A phenylalanine, the only one in the target's sequence, lay among the exposed strands of the binding site on FliN, a bacterial flagellar motor switch protein.

The target sequence was: MEAQTPRNGDSTRRLDLLLDVPLEIDVELGRTRMTIQDLLQLAPGSVIELDKVAGEPLDILVNGRLVARGEAVVVNDKFGVRITDIVSPQERIQRLR

The starting design, a 79-residue minibinder, was: MSETRPVRVVISEDGFLPARFPARSGDEEVEVYVAVEVEPSDDPDVVDLTFYVVDADGDDPEARLEGSLEYIKRWARSR

Backbone model:
């Protein structure tokens, strides 16, 4: 974003020109794989087990890319995530599989 | 302590909910709404499912639709 050129020299107004980058943050619980036959047999009360273990940190994705892991927490009766690990570029490549 | 439990999602009429999973060191359990992404795999009879936490705001119809049992079965029938 180009710098603002205010005629009155207001330096506070230059900070307002900073472009915000939209961030999509997703918290992934886990993944699984099943046959279409198994998928068609699902019903209310069915249980699906994911590849993540309870208590294992959740994956945090920003704009579709795994960037961090964190613990599930409750804050004021709402779900939240405390970041506990930052994913290295090398590990991100492994996780793409 | 020594037991290991996979994260579990329980199917309801209105969507997917995990049964429960520990929050912070296992002292507290959390129940959340989930969305599911369904993708074909390299095997035409098998799909990959990815589950995400969603806002518990019940006014998000797309999140409810994506998590519903009917949405998943409709996707499977279109194969």

The binder paired backbone to backbone with two stretches of the target. Its first strand and the preceding loop followed target Gly45 to Ala54, while its fourth strand followed target Val27 to Met34. Hydrophobic binder side chains covered target Leu29 and that phenylalanine, Phe79, and the binder's second helix rested against target Leu39, Leu40 and Leu42. All structures and binding effects described here were computed, and would need experiments to confirm them.

The first mutant combined I11V and A23P. Binder Ile11 lay against the target's turn from Leu42 to Ser46, and binder Ala23 touched target Val73 and Val74. Applied to this binder, the pair was predicted to be neutral for binding, so the starting design stayed. Val11 kept its backbone hydrogen bonds but no longer reached target Leu42. Pro23 shifted to target Ala72, which lost its backbone bond with binder Arg24, perhaps because proline constrained the loop.

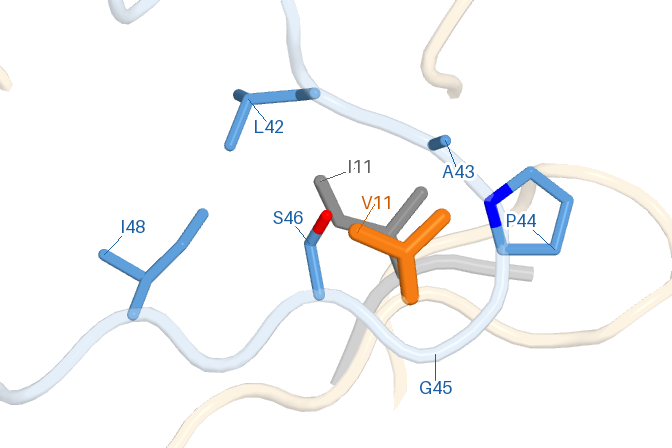
I11V beside target Leu42, Ala43 and Pro44, with the old side chain gray, the new one orange and target residues blue. Dashes in these pictures mark polar contacts in a single prediction; the text follows the consensus of the predictions, so the two can differ.

Next came V7Y and I72W. Binder Val7 had side-chain and backbone contacts with target Leu50 and Lys52, and binder Ile72 leaned on target Leu39. The swaps likely left complex formation unaffected and were dropped. Tyr7 reached onward to target Val53, Ala54 and Leu58, whereas Trp72 only grazed Leu39. A gain at one site may have offset a loss at the other.

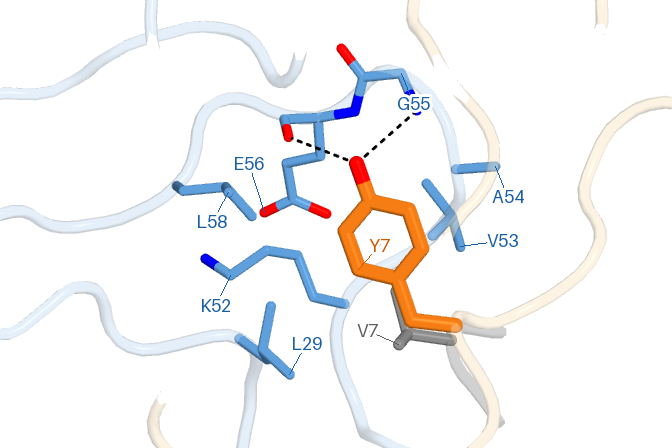
V7Y among target Lys52, Val53, Ala54 and Leu58.

R5E and L69K changed binder Arg5, backbone-bonded to target Ala54, and binder Leu69, which sat on target Leu42 and Ala43. Binding was modelled for this pair, which neither helped nor hurt, and neither swap was kept. Glu5 retained the bond, as suited a backbone interaction. Lys69 merely brushed target Leu40 and Leu42, and binder Lys73 lost its hydrogen bonds to them. New contacts elsewhere, including binder Ser41 with target Arg33, may have compensated.

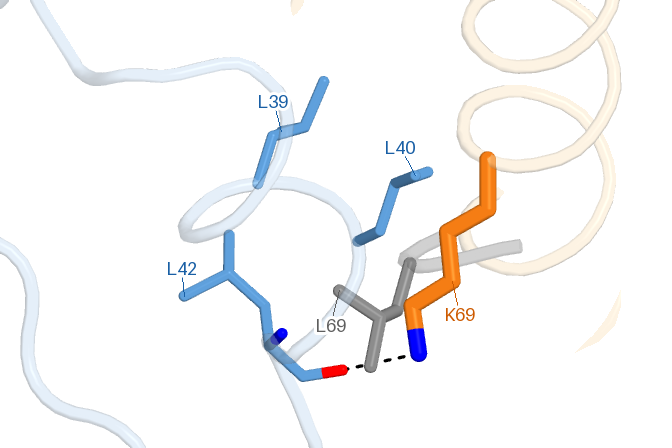
L69K near target Leu39, Leu40 and Leu42, with the old binder laid onto the new pose.

V7Q revisited the binder valine on target Leu50 and Lys52, while D45W replaced an aspartate backbone-bonded to target Ile36. On this prediction, the swaps would have made binding no different, and they were set aside. Gln7 and Trp45 both kept the old contacts, suggesting that these loop positions depended more on their backbone than on a particular side chain.

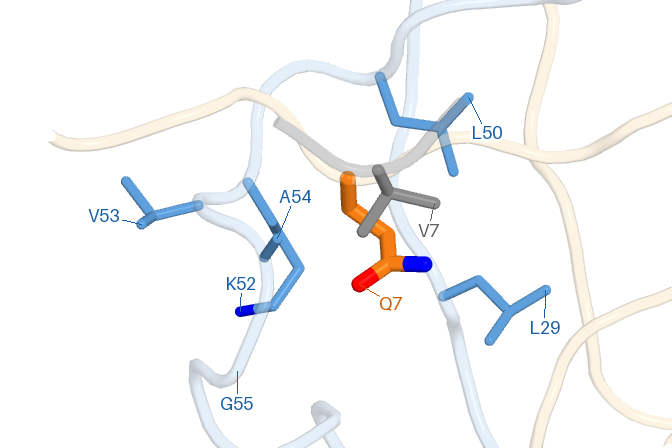
V7Q beside target Leu50 and Lys52.

F21L and D48E followed. Binder Phe21 nestled among target Leu29, Ala72 and Phe79, and binder Asp48 formed a salt bridge with target Arg33. In a word, the predicted result was better, and this became the best design so far. Leu21 touched target Leu29 and Leu58, Glu48 lay against Arg33 without the bridge, and binder Val7 and Val10 gained target Ala54 and Gly45, respectively. A smaller, still hydrophobic leucine may have let the first strand settle closer, though neither swap was tested alone.

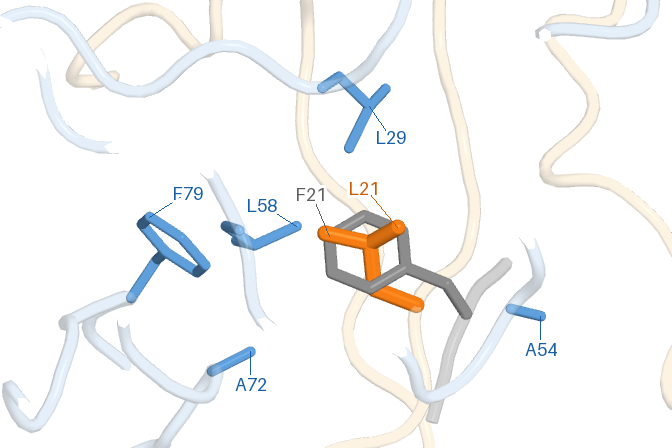
F21L among target Leu29, Leu58, Ala72 and Phe79.

On that background came V10T and I11V. Binder Val10 touched target Gly45 and Val47, next to Ile11 on the target's turn. With these swaps, the modelled association seemed to hold, and the best design so far was unchanged. Thr10 lost target Val47, and Val11 again lost target Leu42. Both new residues were beta-branched, a shape that suits strands, which may have preserved the pairing.

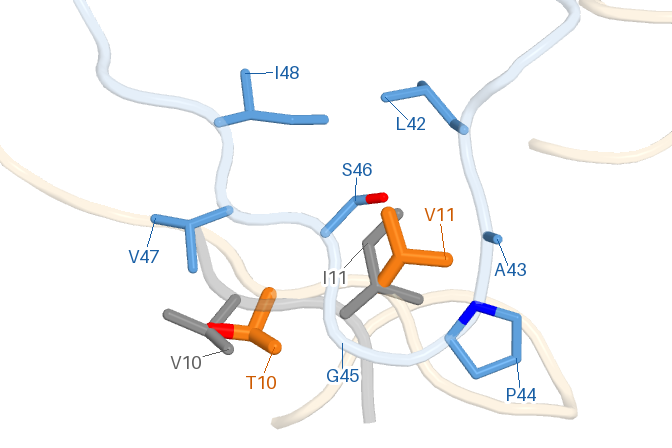
I11V and V10T along target Leu42 to Ile48.

V9I and Y52F altered binder Val9, which bonded to the backbone of target Ile48 and touched Leu50, and binder Tyr52, which lay over target Asp26 and Glu28. Applied here, they were predicted to be neutral and were not retained. Both new residues made the same contacts as before, so the tyrosine hydroxyl and the added carbon probably mattered little.

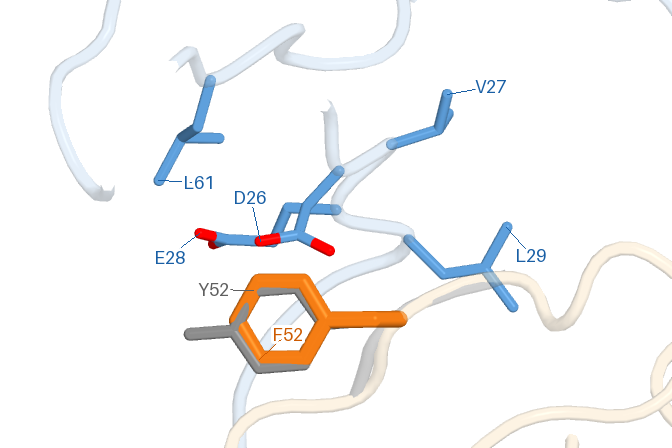
Y52F beside target Asp26 and Glu28.

L49I and I72L exchanged isomers. Binder Leu49 was backbone-bonded to target Thr32 and touched both it and Met34, while binder Ile72 met target Leu39 and Leu42. The exchange likely had no effect on complex formation and was left behind. Ile49 kept the bond and Met34, and Leu72 kept only Leu39. Binder Phe51 took up the packing against target Thr32, possibly filling the gap.

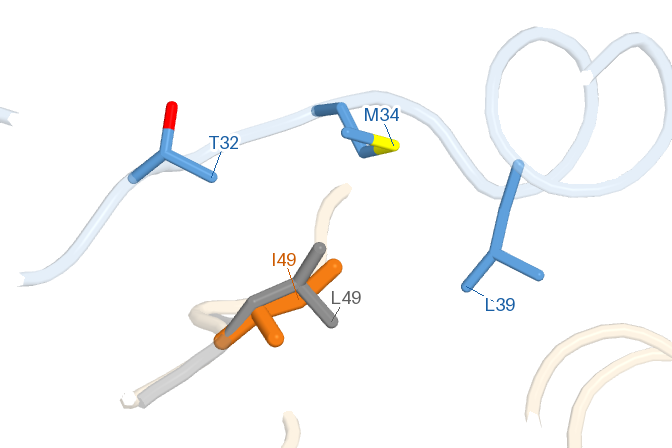
L49I near target Thr32, Met34 and Leu39.

E37R and Y52H involved binder Glu37, which had no lasting target contact, and the tyrosine over target Asp26 and Glu28. Binding was computed for the pair, which helped, and both swaps entered the best design so far. Arg37 formed a salt bridge with target Asp26, and His52 touched the same aspartate. Replacing a negative charge with a positive one plausibly suited this acidic patch, although the histidine's share could not be separated.

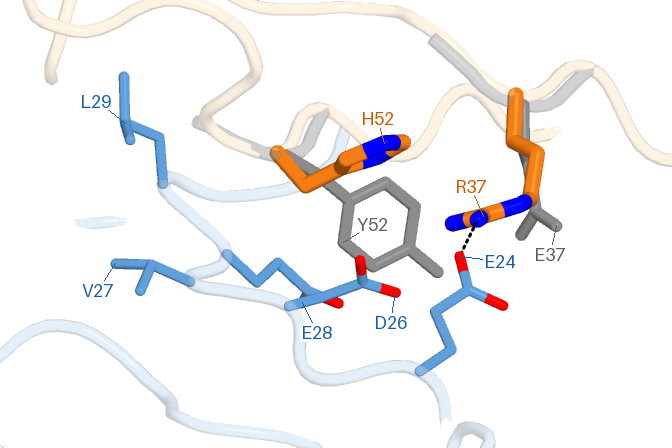
Y52H and E37R near target Glu24, Asp26 and Glu28.

In the mutant carrying A19G and E39T, the old binder Ala19 had only skimmed target Leu29, and binder Glu39 had no steady partner. With these swaps, the predicted association seemed to deteriorate, so they were discarded. Neither new residue held a contact, and binder Pro22, Val47 and Leu49 lost target Ala54, Met34 and Leu39, respectively. Local contacts explained little, but flexible glycine may have loosened its strand.

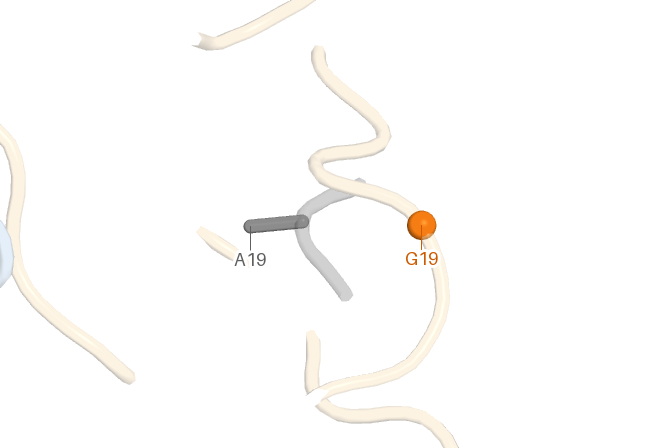
A19G with the old binder laid onto the new pose and no target residue close enough to draw.

E13I and V47F came next. Binder Glu13 lightly touched target Pro44, while binder Val47 fitted among target Met34, Ile36 and Leu39. On this prediction, the swaps would have made binding weaker, and they were not kept. Ile13 settled on Pro44, but Phe47 lost its packing against Met34 despite keeping the backbone bond, and binder Trp75 lost target Leu39. The ring was perhaps too bulky for this cluster.

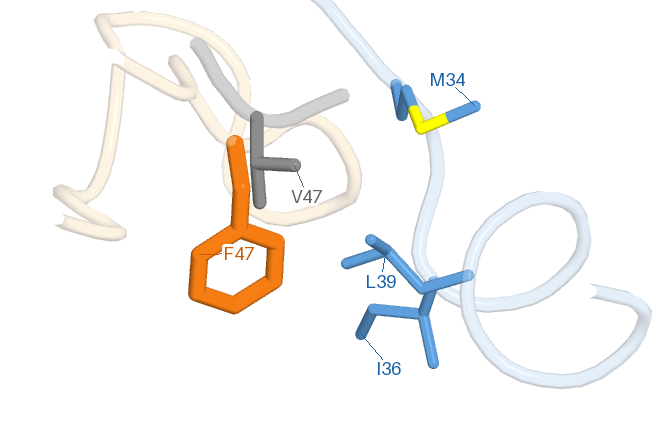
V47F among target Met34, Ile36 and Leu39.

Another mutant combined V32A, R37E, L49P and L65P. Binder Val32 touched target Phe79, binder Arg37 bridged to target Asp26, and binder Leu49 met target Thr32, Met34 and Leu39; binder Leu65 had no steady contact. Summed up in a word, the prediction was worse, and the set was dropped. Ala32 still reached Phe79, but Glu37 lost the bridge, Pro49 lost Leu39 and Pro65 remained off the interface. Charge repulsion could have contributed, as could prolines, which cannot donate backbone hydrogen bonds, in a strand and a helix.

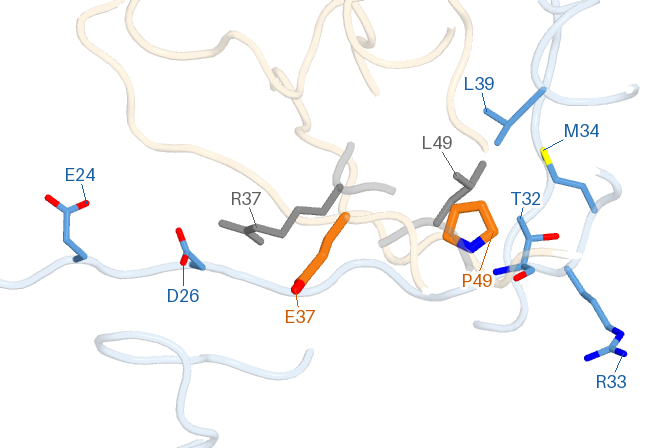
L49P and R37E with target Asp26, Thr32, Met34 and Leu39.

T4I, V30A, V34I and L69V were tried together. Binder Thr4 grazed target Val53, binder Val30 covered target Val74 and Phe79, binder Val34 met target Leu29, and binder Leu69 spanned target Leu42 to Pro44. Applied to this binder, the set was predicted to be detrimental and went no further. Ile4 rested on Val53 and Ile34 kept Leu29, but Ala30 lost Val74 and Val69 scarcely reached Leu42. Reduced hydrophobic coverage was a possible cause, though the mutant containing L69K had tolerated a similar loss at that position.

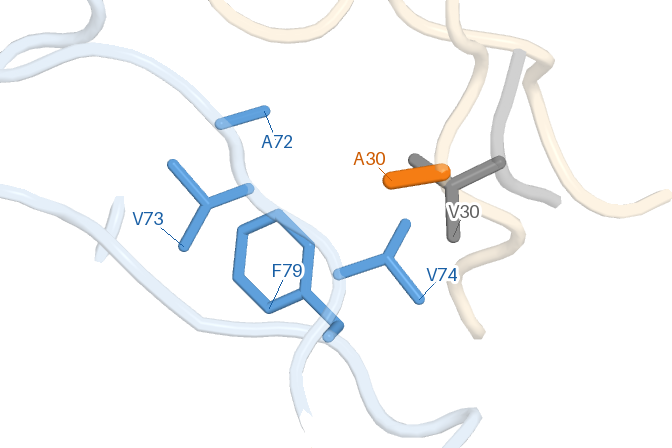
V30A near target Val74 and Phe79.

I11V returned alongside V34A, A56I and E66A. Binder Ile11 lay on the target's turn and Ile48, binder Val34 on target Leu29, and binder Ala56 on target Phe79; binder Glu66 had no stable contact. The combination likely favored complex formation and became the best design so far. Val11 gave up target Leu42 and Ile48, Ala34 hardly met Leu29, and neither Ile56 nor Ala66 held the target. However, binder Val7, Val9 and Val32 gained target Ala54, Leu50 and Leu29, respectively. The sheet may have reseated, since the swapped residues' own contacts did not explain the gain.

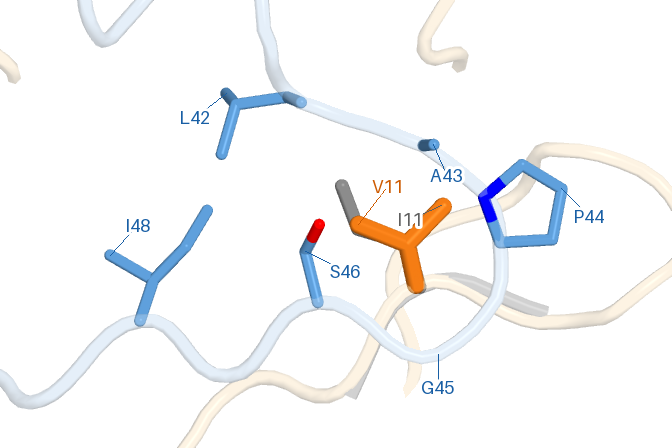
I11V beside target Leu42, Pro44, Ser46 and Ile48.

E28F and V46Y replaced binder Glu28, in faint contact with target Val74, and binder Val46, which rested on target Arg33. When binding was modelled, the pair hurt it, and neither was kept. Phe28 found no steady partner, while Tyr46 spread across target Arg33, Met34 and Thr35. The contacts offered no clear reason for the decline.

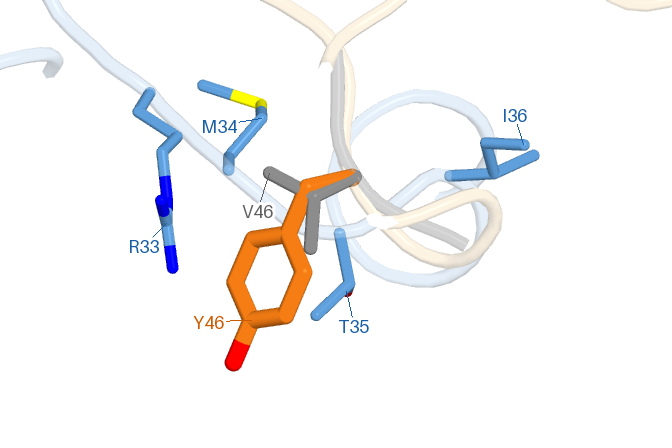
V46Y along target Arg33, Met34 and Thr35.

V10T, A23P, R37T and S41T also came as a set. Binder Val10 and Ala23 touched target Gly45 and Val73, respectively, while binder Arg37 and Ser41 by now only brushed target Asp26 and Arg33. On this prediction, the set would have weakened binding, so it was rejected. Thr41 lay against Arg33, but Thr10 only skimmed target Ser46 and Val47, and Pro23 and Thr37 held nothing. V10T and A23P had each appeared in neutral mutants, so accumulated small losses, or the missing positive charge, may have mattered.

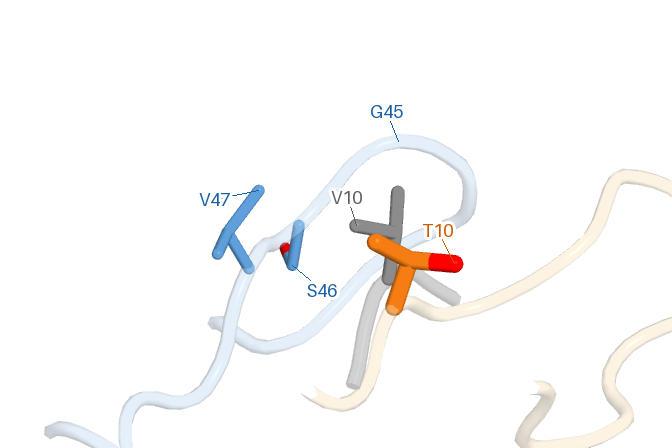
V10T beside target Gly45, Ser46 and Val47.

The overall best design carried I11V, F21L, V34A, E37R, D48E, Y52H, A56I and E66A. It was predicted to bind far better than the start, with a confidently modelled interface.

Its sequence was: MSETRPVRVVVSEDGFLPARLPARSGDEEVEVYAAVRVEPSDDPDVVELTFHVVDIDGDDPEARLAGSLEYIKRWARSR

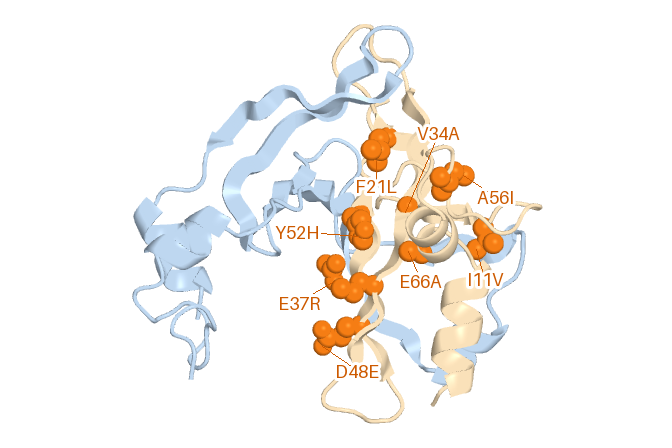
The final complex, with the target pale blue, the binder pale orange and side chains that differ from the start as orange spheres.

The predictions favored a binder that paired with both target strand edges, through the backbone of binder positions 5, 7, 9 and 11 on one side and 45, 47, 49, 51 and 53 on the other. Moderately sized hydrophobic side chains supplied much of the packing: binder Leu21, Val30, Val32 and Val53 over the target's Leu29 and Phe79 patch, binder Val47 and Leu49 around target Met34, and binder Leu69 and Ile72 by target Leu42. Binder Phe51 covered target Ile48 and Leu50.

Complementary charges bordered this core, with binder Arg8, Arg24 and Glu48 bridging to target Glu49, Glu71 and Arg33 in the final model. Arginine at binder position 37 also appeared favored, although its bridge to target Asp26 did not persist. The changes to avoid, all inferred from combined swaps, were glycine or proline within the binder's strands, aromatic rings at its positions 46 and 47, and trimming position 30 to alanine.